# Interface swaps in a nanobody against a Spiroplasma regulator

The target was a BlaI/MecI/CopY family transcriptional regulator from Spiroplasma.

Target sequence: MEQIKILEIINRWGYLNTEQIALLLNKNNATVDTLIRILNNKKLLRVDQLTRKNIYMLSSLGNRKLGKKSKSIRINYNELKHQDLLIKWLCQQNDIISYQTEKELKAESYREKGYPDLLVHYENKIMIIEFERTRKTKQRMRQKFDGLRHYCKSGYEVLFLVPNESMKKFVDEQIKIYNWKIAIFKTQIFNFEII

Starting nanobody, numbered sequentially along the chain: QVQLVESGGGVVQPGRSLRLSCAASGSISRVLESGWYRQAPGKQRELVASITEPGKYPNYADSVKGRFTISRDNSKNTMYLQMNSLKPEDTAVYYCYALILLEGFGRFKPVYNYWGQGTQVTVSS

Co-folded model of the target and the binder:
């Protein structure tokens, strides 16, 4: 039961460290480390040790245990911080019923581009989550809005998460310039104090 | 296991009406969102209409506004698309989809996006 849940959550995100698994499953780190050790002994996980924290992903056997045919995931080291912030933000929310990851949305969609970082389900609304960690050109920001416009359905809201006031002002201004009156856009500063 | 079944497609003359139905079956706690996409030969699948729980937020493609009406009967887990004033350009395979919250334990409930097999709508004289 608990072992399968760890395999499932790693499959959903591609790769995770112990802290991230613990947050997502609402367990303490020691419990998760014990279960990871068991799963490693069963050869159900692969481990990457190039960073300070071990990063776990499913082995081929781990994927077969879930009835999945996914190929081994390759870690994108440039996106480790991005995924970590998404998970931390997600697990700090009180009213979320469920979520879909970018990976899951890509697997289900017929579009080539424009997927949100997360799609989050609340009791009465669905929210697109976009982390704008670094400043884009105004042209690339408009392309982001165009992609979201094709994805955003009636009843969706869009929340941009930004690292600081400077980014909040930039994104707020781009929302005004884009001027899509049907959509509800919000921006929120989420503390990224990780160097 | 969840399954979506479309019905109501067919061949009609321009200006006529059709009503599509999409029934969800299986172990469902609730439908979070549902709607219709269509795909004409050689074209990408496009959104036609959608509605979110609890039926508050219908959305329509500009090409069907005023002609099509989406509705949902939450008690039957069934969604409907009333298609009036049909035009030849409405000819396509229509696919229903549903984002379904499944029963389960844990902090976050499982959710899956399901698709029907499609029903052909042909508008031709």
């Amino acid at each position: 039961m608990e072992q399968i849940k760890i395999l499932e959550i790693i499959n959903r995100w591609g790769y995770l460290n112990t802290e991230q698994i613990a947050l997502l499953l609402n367990k303490n780190n020691a419990t998760v480390d014990t279960l990871i050790r068991i799963l490693n002994n069963k050869k159900l996980l692969r481990v990457d040790q190039l960073t300070r924290k071990n990063i776990y992903m499913l082995s081929s056997l781990g994927n077969r245990k879930l009835g999945k045919k996914s190929k081994s995931i390759r870690i994108n080291y440039n996106e480790l911080k991005h995924q970590d912030l998404l998970i931390k933000w997600l697990c700090q929310q009180n009213d979320i019923i469920s979520y879909q990851t970018e990976k899951e949305l890509k697997a289900e969609s017929y579009r080539e581009k424009g997927y949100p970082d997360l799609l989050v389900h609340y009791e009465n609304k669905i929210m697109i989550i976009e982390f704008e960690r670094t400043r884009k050109t105004k042209q690339r920001m408009r392309q982001k809005f165009d992609g979201l416009r094709h994805y955003c359905k009636s009843g969706y809201e869009v929340l941009f998460l930004v690292p600081n006031e400077s980014m909040k002002k930039f994104v707020d201004e781009q929302i005004k310039i884009y001027n899509w009156k049907i959509a509800i856009f919000k921006t929120q500063i989420f503390n990224f104090e990780i160097i | 296991q969840v399954q979506l079944v479309e019905s109501g497609g067919g061949v009609v003359q321009p200006g006529r009406s059709l009503r599509l139905s999409c029934a969800a079956s299986g172990s469902i706690s609730r439908v979070l969102e549902s709607g219709w996409y269509r795909q004409a030969p050689g074209k990408q699948r496009e959104l036609v209409a959608s509605i979110t729980e609890p039926g508050k937020y219908p959305n329509y493609a500009d090409s069907v506004k005023g002609r099509f009406t989406i509705s949902r009967d939450n008690s039957k887990n069934t969604m409907y698309l009333q298609m009036n004033s049909l035009k030849p350009e409405d000819t396509a395979v229509y696919y229903c989809y549903a984002l379904i919250l499944l029963e389960g334990f844990g902090r976050f409930k499982p959710v899956y996006n399901y698709w029907g097999q499609g029903t052909q709508v042909t508008v031709s004289s």

Nothing was measured at the bench: every structure was computed, and every effect was judged from the predicted interface.

## Trial 1

Swapping Y to V at position 57, in CDR2, left predicted binding about the same. The tyrosine had rested against the target's S154 and G155, whereas valine only grazed S154. The ring's contact with that loop apparently contributed little. The starting nanobody remained the best design so far.

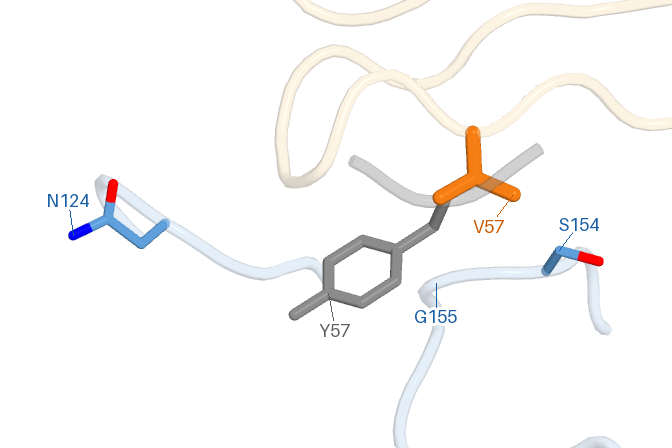
Y to V at position 57 beside target N124, S154 and G155, with the old side chain gray, the new one orange and target residues blue. In every panel, a dashed line is a polar contact in that particular model; only those that persist from model to model count as bonds in the text.

## Trial 2

With E to Y at position 33, in CDR1, predicted affinity fell steeply. The glutamate had formed a salt bridge with target K153 and a hydrogen bond to target Y156. Tyrosine is bulkier and uncharged, so it probably could not fill that role, although the variant could not be placed reliably enough to check. E33 stayed.

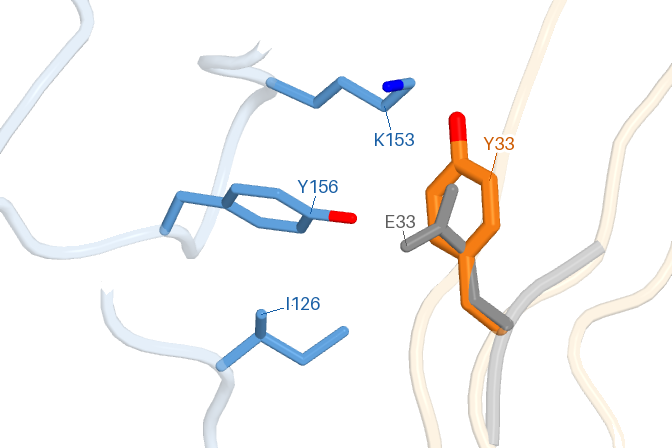
E to Y at position 33, with target I126, K153 and Y156.

## Trial 3

Two CDR3 swaps, R to I at position 107 and F to L at position 108, underperformed in silico and were dropped. R107 had hydrogen-bonded to the backbone of target L23 and C91, while F108 lay against target L90, I96 and Y99. Isoleucine has no side-chain donors, and leucine offers less surface than an aromatic ring. Either loss could have mattered, and the modelled complex was too uncertain to tell them apart.

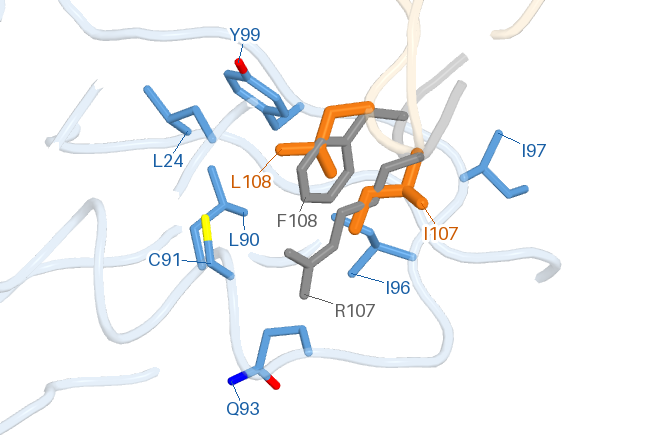
R to I at position 107 and F to L at position 108, with target residues including L24, L90, C91, I96 and Y99.

## Trial 4

The variant with E to L at position 33 was predicted to bind far worse and was discarded. Again, no dependable binding geometry emerged. Leucine is close to glutamate in size, so bulk alone seemed a poor explanation. What both replacements lacked was the carboxylate that engaged target K153 and Y156.

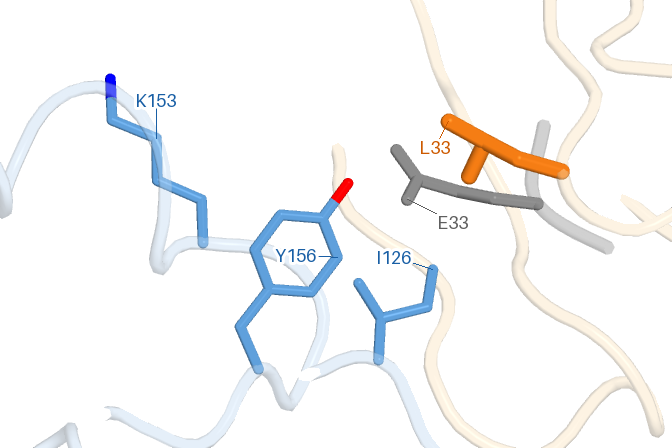
E to L at position 33, with target I126, K153 and Y156.

## Trial 5

Pairing T to V at position 52, in CDR2, with F to S at position 105, in CDR3, made predicted binding stronger. Threonine had leaned on target Y156, and valine kept that contact while also meeting target K153. A methyl in place of a hydroxyl plausibly suited the aromatic ring and the lysine's hydrocarbon stem. Neither residue at 105 held a consistent contact, but the swaps were not tested separately, so the credit could not be assigned. Both went into the new best design so far.

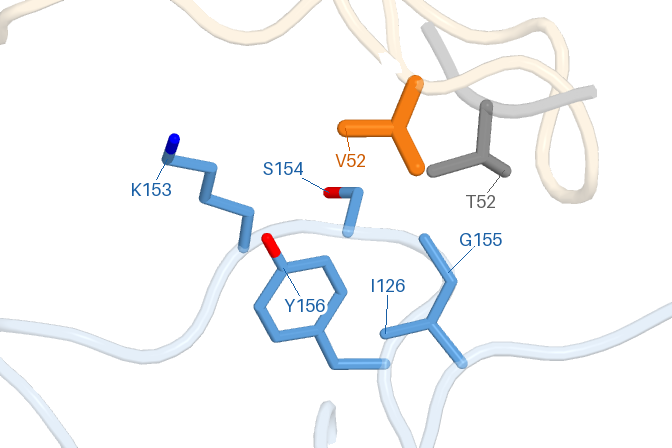
T to V at position 52, with target I126, K153, S154, G155 and Y156.

## Trial 6

Predicted affinity decreased with N to D at position 113, in CDR3. The asparagine had hydrogen-bonded to target E108, and aspartate put a negative charge beside that glutamate, which probably repelled it. The binder's Y37 gained contact with target Y110, but its N59 lost a hydrogen bond to target S154 and its F108 lost touch with target C91. N113 was retained.

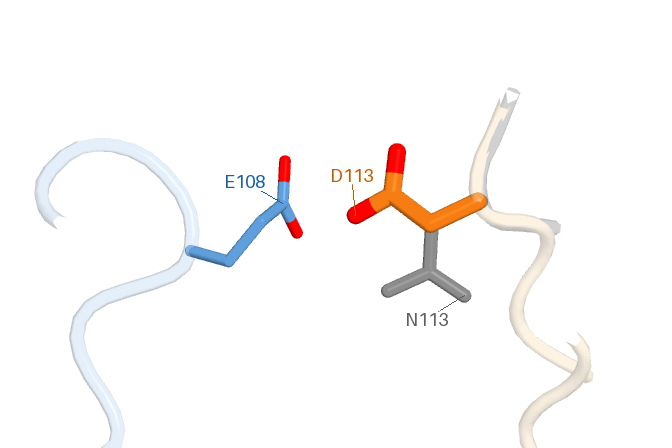
N to D at position 113, with target E108.

## Trial 7

Changing P to I at position 58, in CDR2, raised predicted affinity. Neither residue made lasting contact with the target, so the contacts did not explain the gain. Removing proline's backbone constraint may have let the neighboring residues settle differently, but that is conjecture. I58 joined the best design so far.

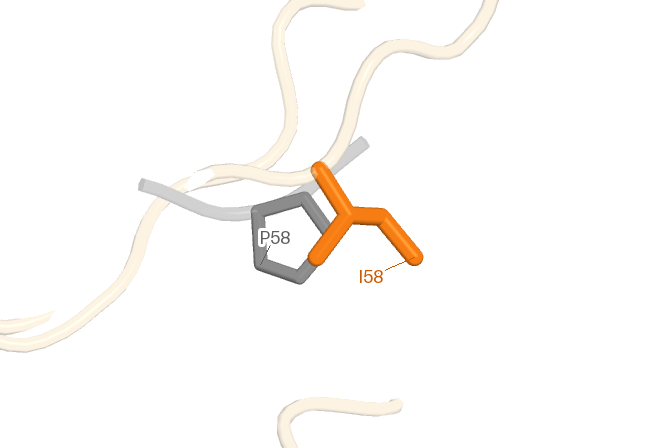
P to I at position 58, with no target residue near enough to be drawn.

## Trial 8

Three swaps together, E to R at position 33, P to G at position 54 and L to M at position 99, gave much weaker predicted binding. Arginine replaced the acidic partner of target K153 with a like charge. Glycine removed the CDR2 ring that had sat against target N124, K125 and I126, and methionine replaced a CDR3 leucine touching target Q100. The earlier results at 33 made the charge reversal a natural suspect, but no swap was isolated and the variant's placement was unreliable. None was kept.

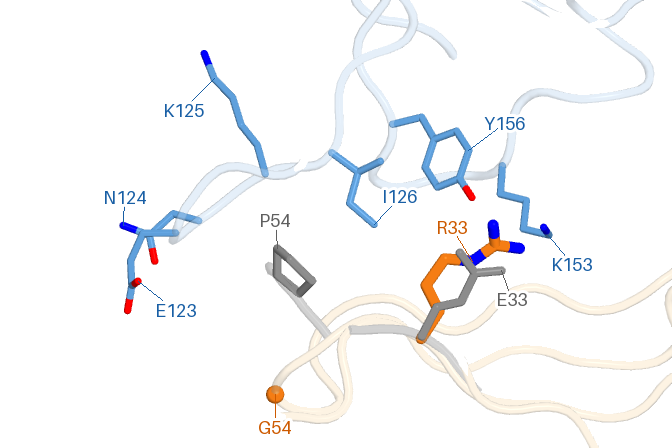
E to R at position 33 and P to G at position 54, with the variant laid onto the earlier design's pose near target N124, K125, I126, K153 and Y156.

## Trial 9

On its own, P to N at position 54 was predicted to bind worse. Proline's contacts with target N124, K125 and I126 disappeared, and asparagine found no stable replacement. The binder's V52 also lost touch with target K153. The rigid ring may therefore have supplied both a contact surface and support for the shape of CDR2. Proline stayed.

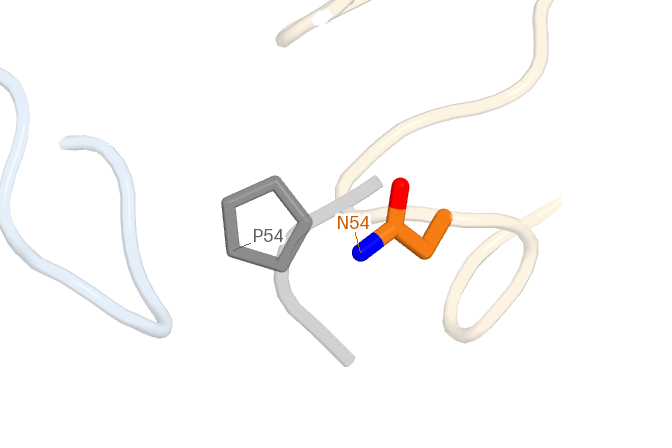
P to N at position 54, with the old binder laid onto the new pose and no target residue close enough to be drawn.

## Trial 10

Predicted affinity was lower after N to L at position 59, in CDR2, and P to S at position 110, in CDR3. N59 had hydrogen-bonded to both the side chain and backbone of target S154. Leucine, unable to do either, kept only the contact with target K153. Serine gave up proline's faint touch on target S98, and the binder's K109 lost its backbone hydrogen bond to that residue. Either site could have been responsible, and both swaps were set aside.

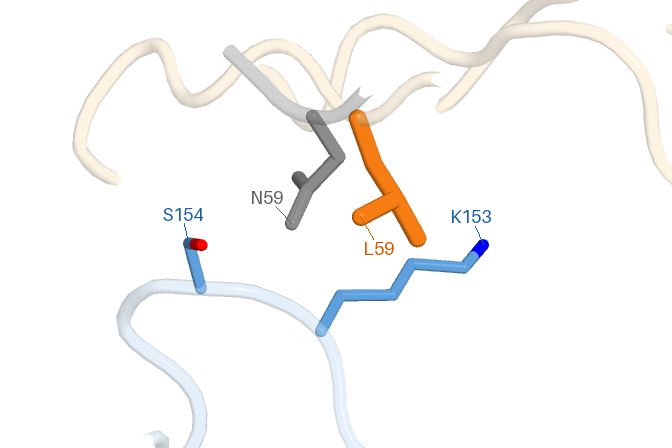
N to L at position 59, with target K153 and S154.

## Trial 11

The combination of V to N at position 52 and L to Q at position 99 underperformed badly in silico. Valine had fitted against target K153 and Y156, but asparagine merely brushed target I126 and S154, and the binder's P54 lost its hold on target N124, K125 and I126. Glutamine did form hydrogen bonds to target Q100 and H121. That pattern pointed toward a disturbed CDR2, though neither swap was tried alone. The best design so far was unchanged.

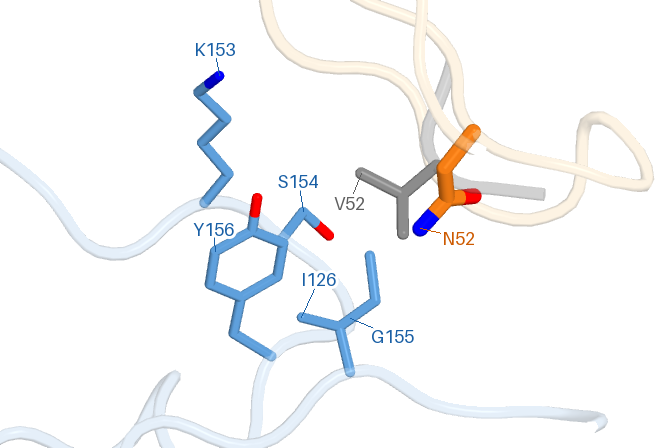
V to N at position 52, with target I126, K153, S154, G155 and Y156.

## Trial 12

A variant with L to Y at position 32, L to K at position 99 and P to I at position 110 outperformed the best design so far in silico. In CDR1, tyrosine kept leucine's contact with target H121, reached target I126 and hydrogen-bonded to the backbone of target Y122. Lysine turned a nonpolar contact with target Q100 into a hydrogen bond and added a salt bridge to target E108. Isoleucine only skimmed target R12 and S98.

Elsewhere, the binder's R30, S105 and R107 gained contacts with target E123, K5 and L24, respectively, while its K109 and V111 lost theirs with target S98. The new polar pairings offered a plausible explanation, although the gain belonged to the set. All three swaps were carried forward.

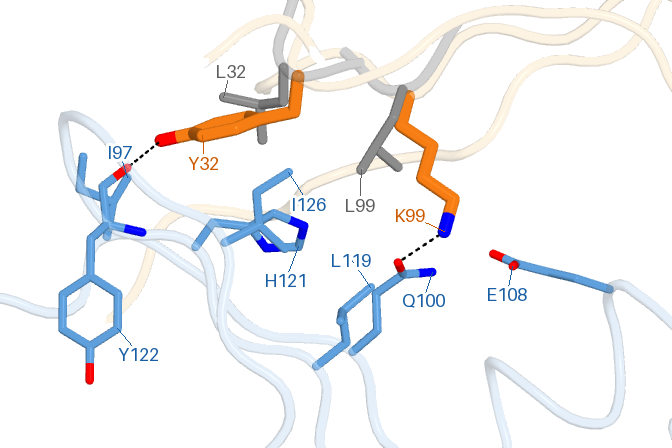
L to Y at position 32 and L to K at position 99, with target residues including Q100, E108, H121, Y122 and I126.

## Trial 13

Predicted binding weakened sharply with V to P at position 52. Valine had nestled against target K153, G155 and Y156, whereas proline hardly reached target S154. Despite some new CDR3 contacts, the binder's Y32 and R107 lost their hydrogen bonds to the backbone of target Y122 and L23. Proline is nonpolar too, so its shape and constrained backbone were the likelier trouble. V52 was kept.

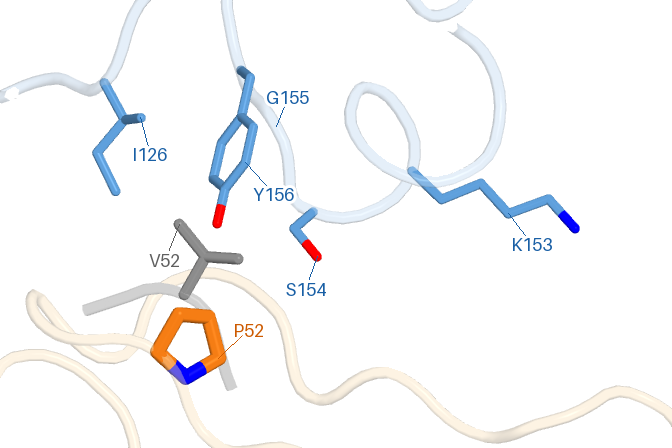
V to P at position 52, with target I126, K153, S154, G155 and Y156.

## Trial 14

Trimming Y to G at position 32 lowered predicted affinity. Glycine had only glancing contact with target H121 and I126 and lost the hydrogen bond to target Y122. The neighboring binder residue R30 also loosened its grip on target E123. New contacts from the binder's V52 and L101 evidently did not compensate. This suggested that a substantial side chain was useful here, without proving that tyrosine had driven the gain in trial 12. Y32 remained.

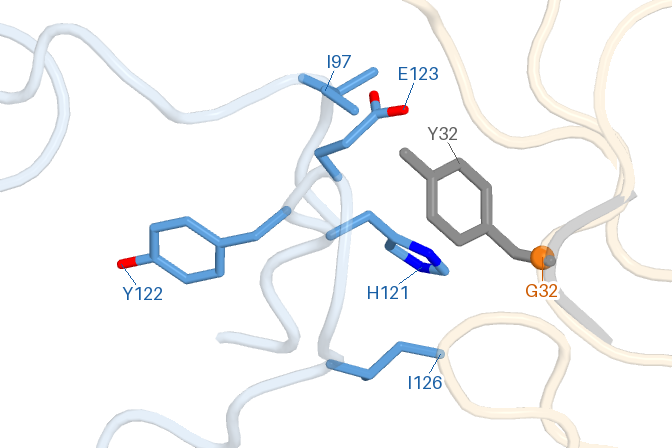
Y to G at position 32, with target I97, H121, Y122, E123 and I126.

## Trial 15

Swapping S to G at position 50, in CDR2, made little difference to predicted affinity. Serine's contact with target K153 vanished, but the binder's Y97 gained a hydrogen bond to that lysine, and its E33 shifted its close packing toward target I126 and Y156. The binder's S105 and R107 lost contacts with target K5 and L24. These changes may have roughly cancelled, and the swap was not adopted.

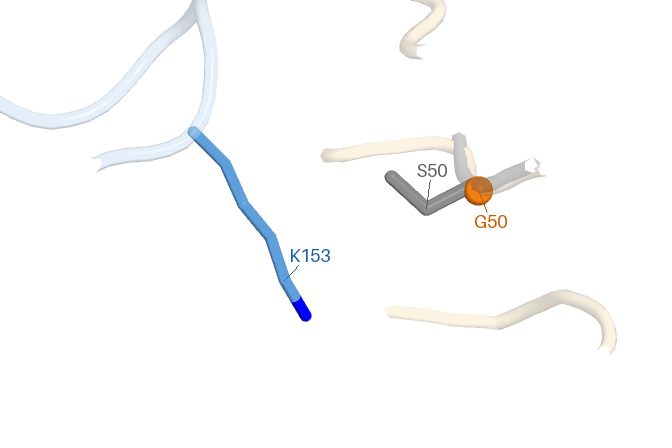
S to G at position 50, with target K153.

## The final design and what the predictions favor

The best design overall came from trial 12 and was predicted to bind far better than the start, with a confidently modelled interface. It carried Y32, V52, I58, K99, S105 and I110.

Final sequence: QVQLVESGGGVVQPGRSLRLSCAASGSISRVYESGWYRQAPGKQRELVASIVEPGKYINYADSVKGRFTISRDNSKNTMYLQMNSLKPEDTAVYYCYAKILLEGSGRFKIVYNYWGQGTQVTVSS

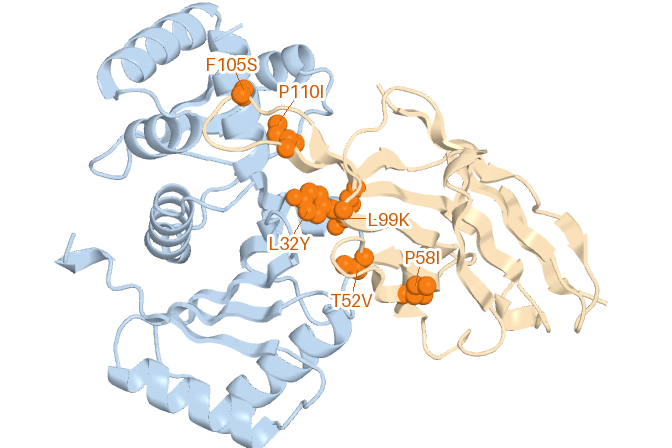
The whole final complex, with the target pale blue, the binder pale orange and side chains that differ from the start as orange spheres.

Around target K153 to Y156, the predictions favored glutamate at binder position 33, a small branched side chain such as valine at 52, and probably a hydrogen-bonding amide at 59. Along target H121 to I126, they favored proline at 54 and a sizeable residue at 32, with the binder's R30 pairing with target E123. Near target E108, the preferred design offered lysine at 99 and a neutral donor at 113. R107 for target backbone bonds and F108 for the hydrophobic patch appeared worth keeping, though they were only tested together.

The predictions argued against removing the acid at 33, putting proline or probably asparagine at 52, stripping the side chain at 32, replacing P54 with asparagine, or placing an acid at 113. Positions 50 and 57 tolerated the smaller residues tried, and isoleucine was favored over proline at 58 despite making no steady contact with the target.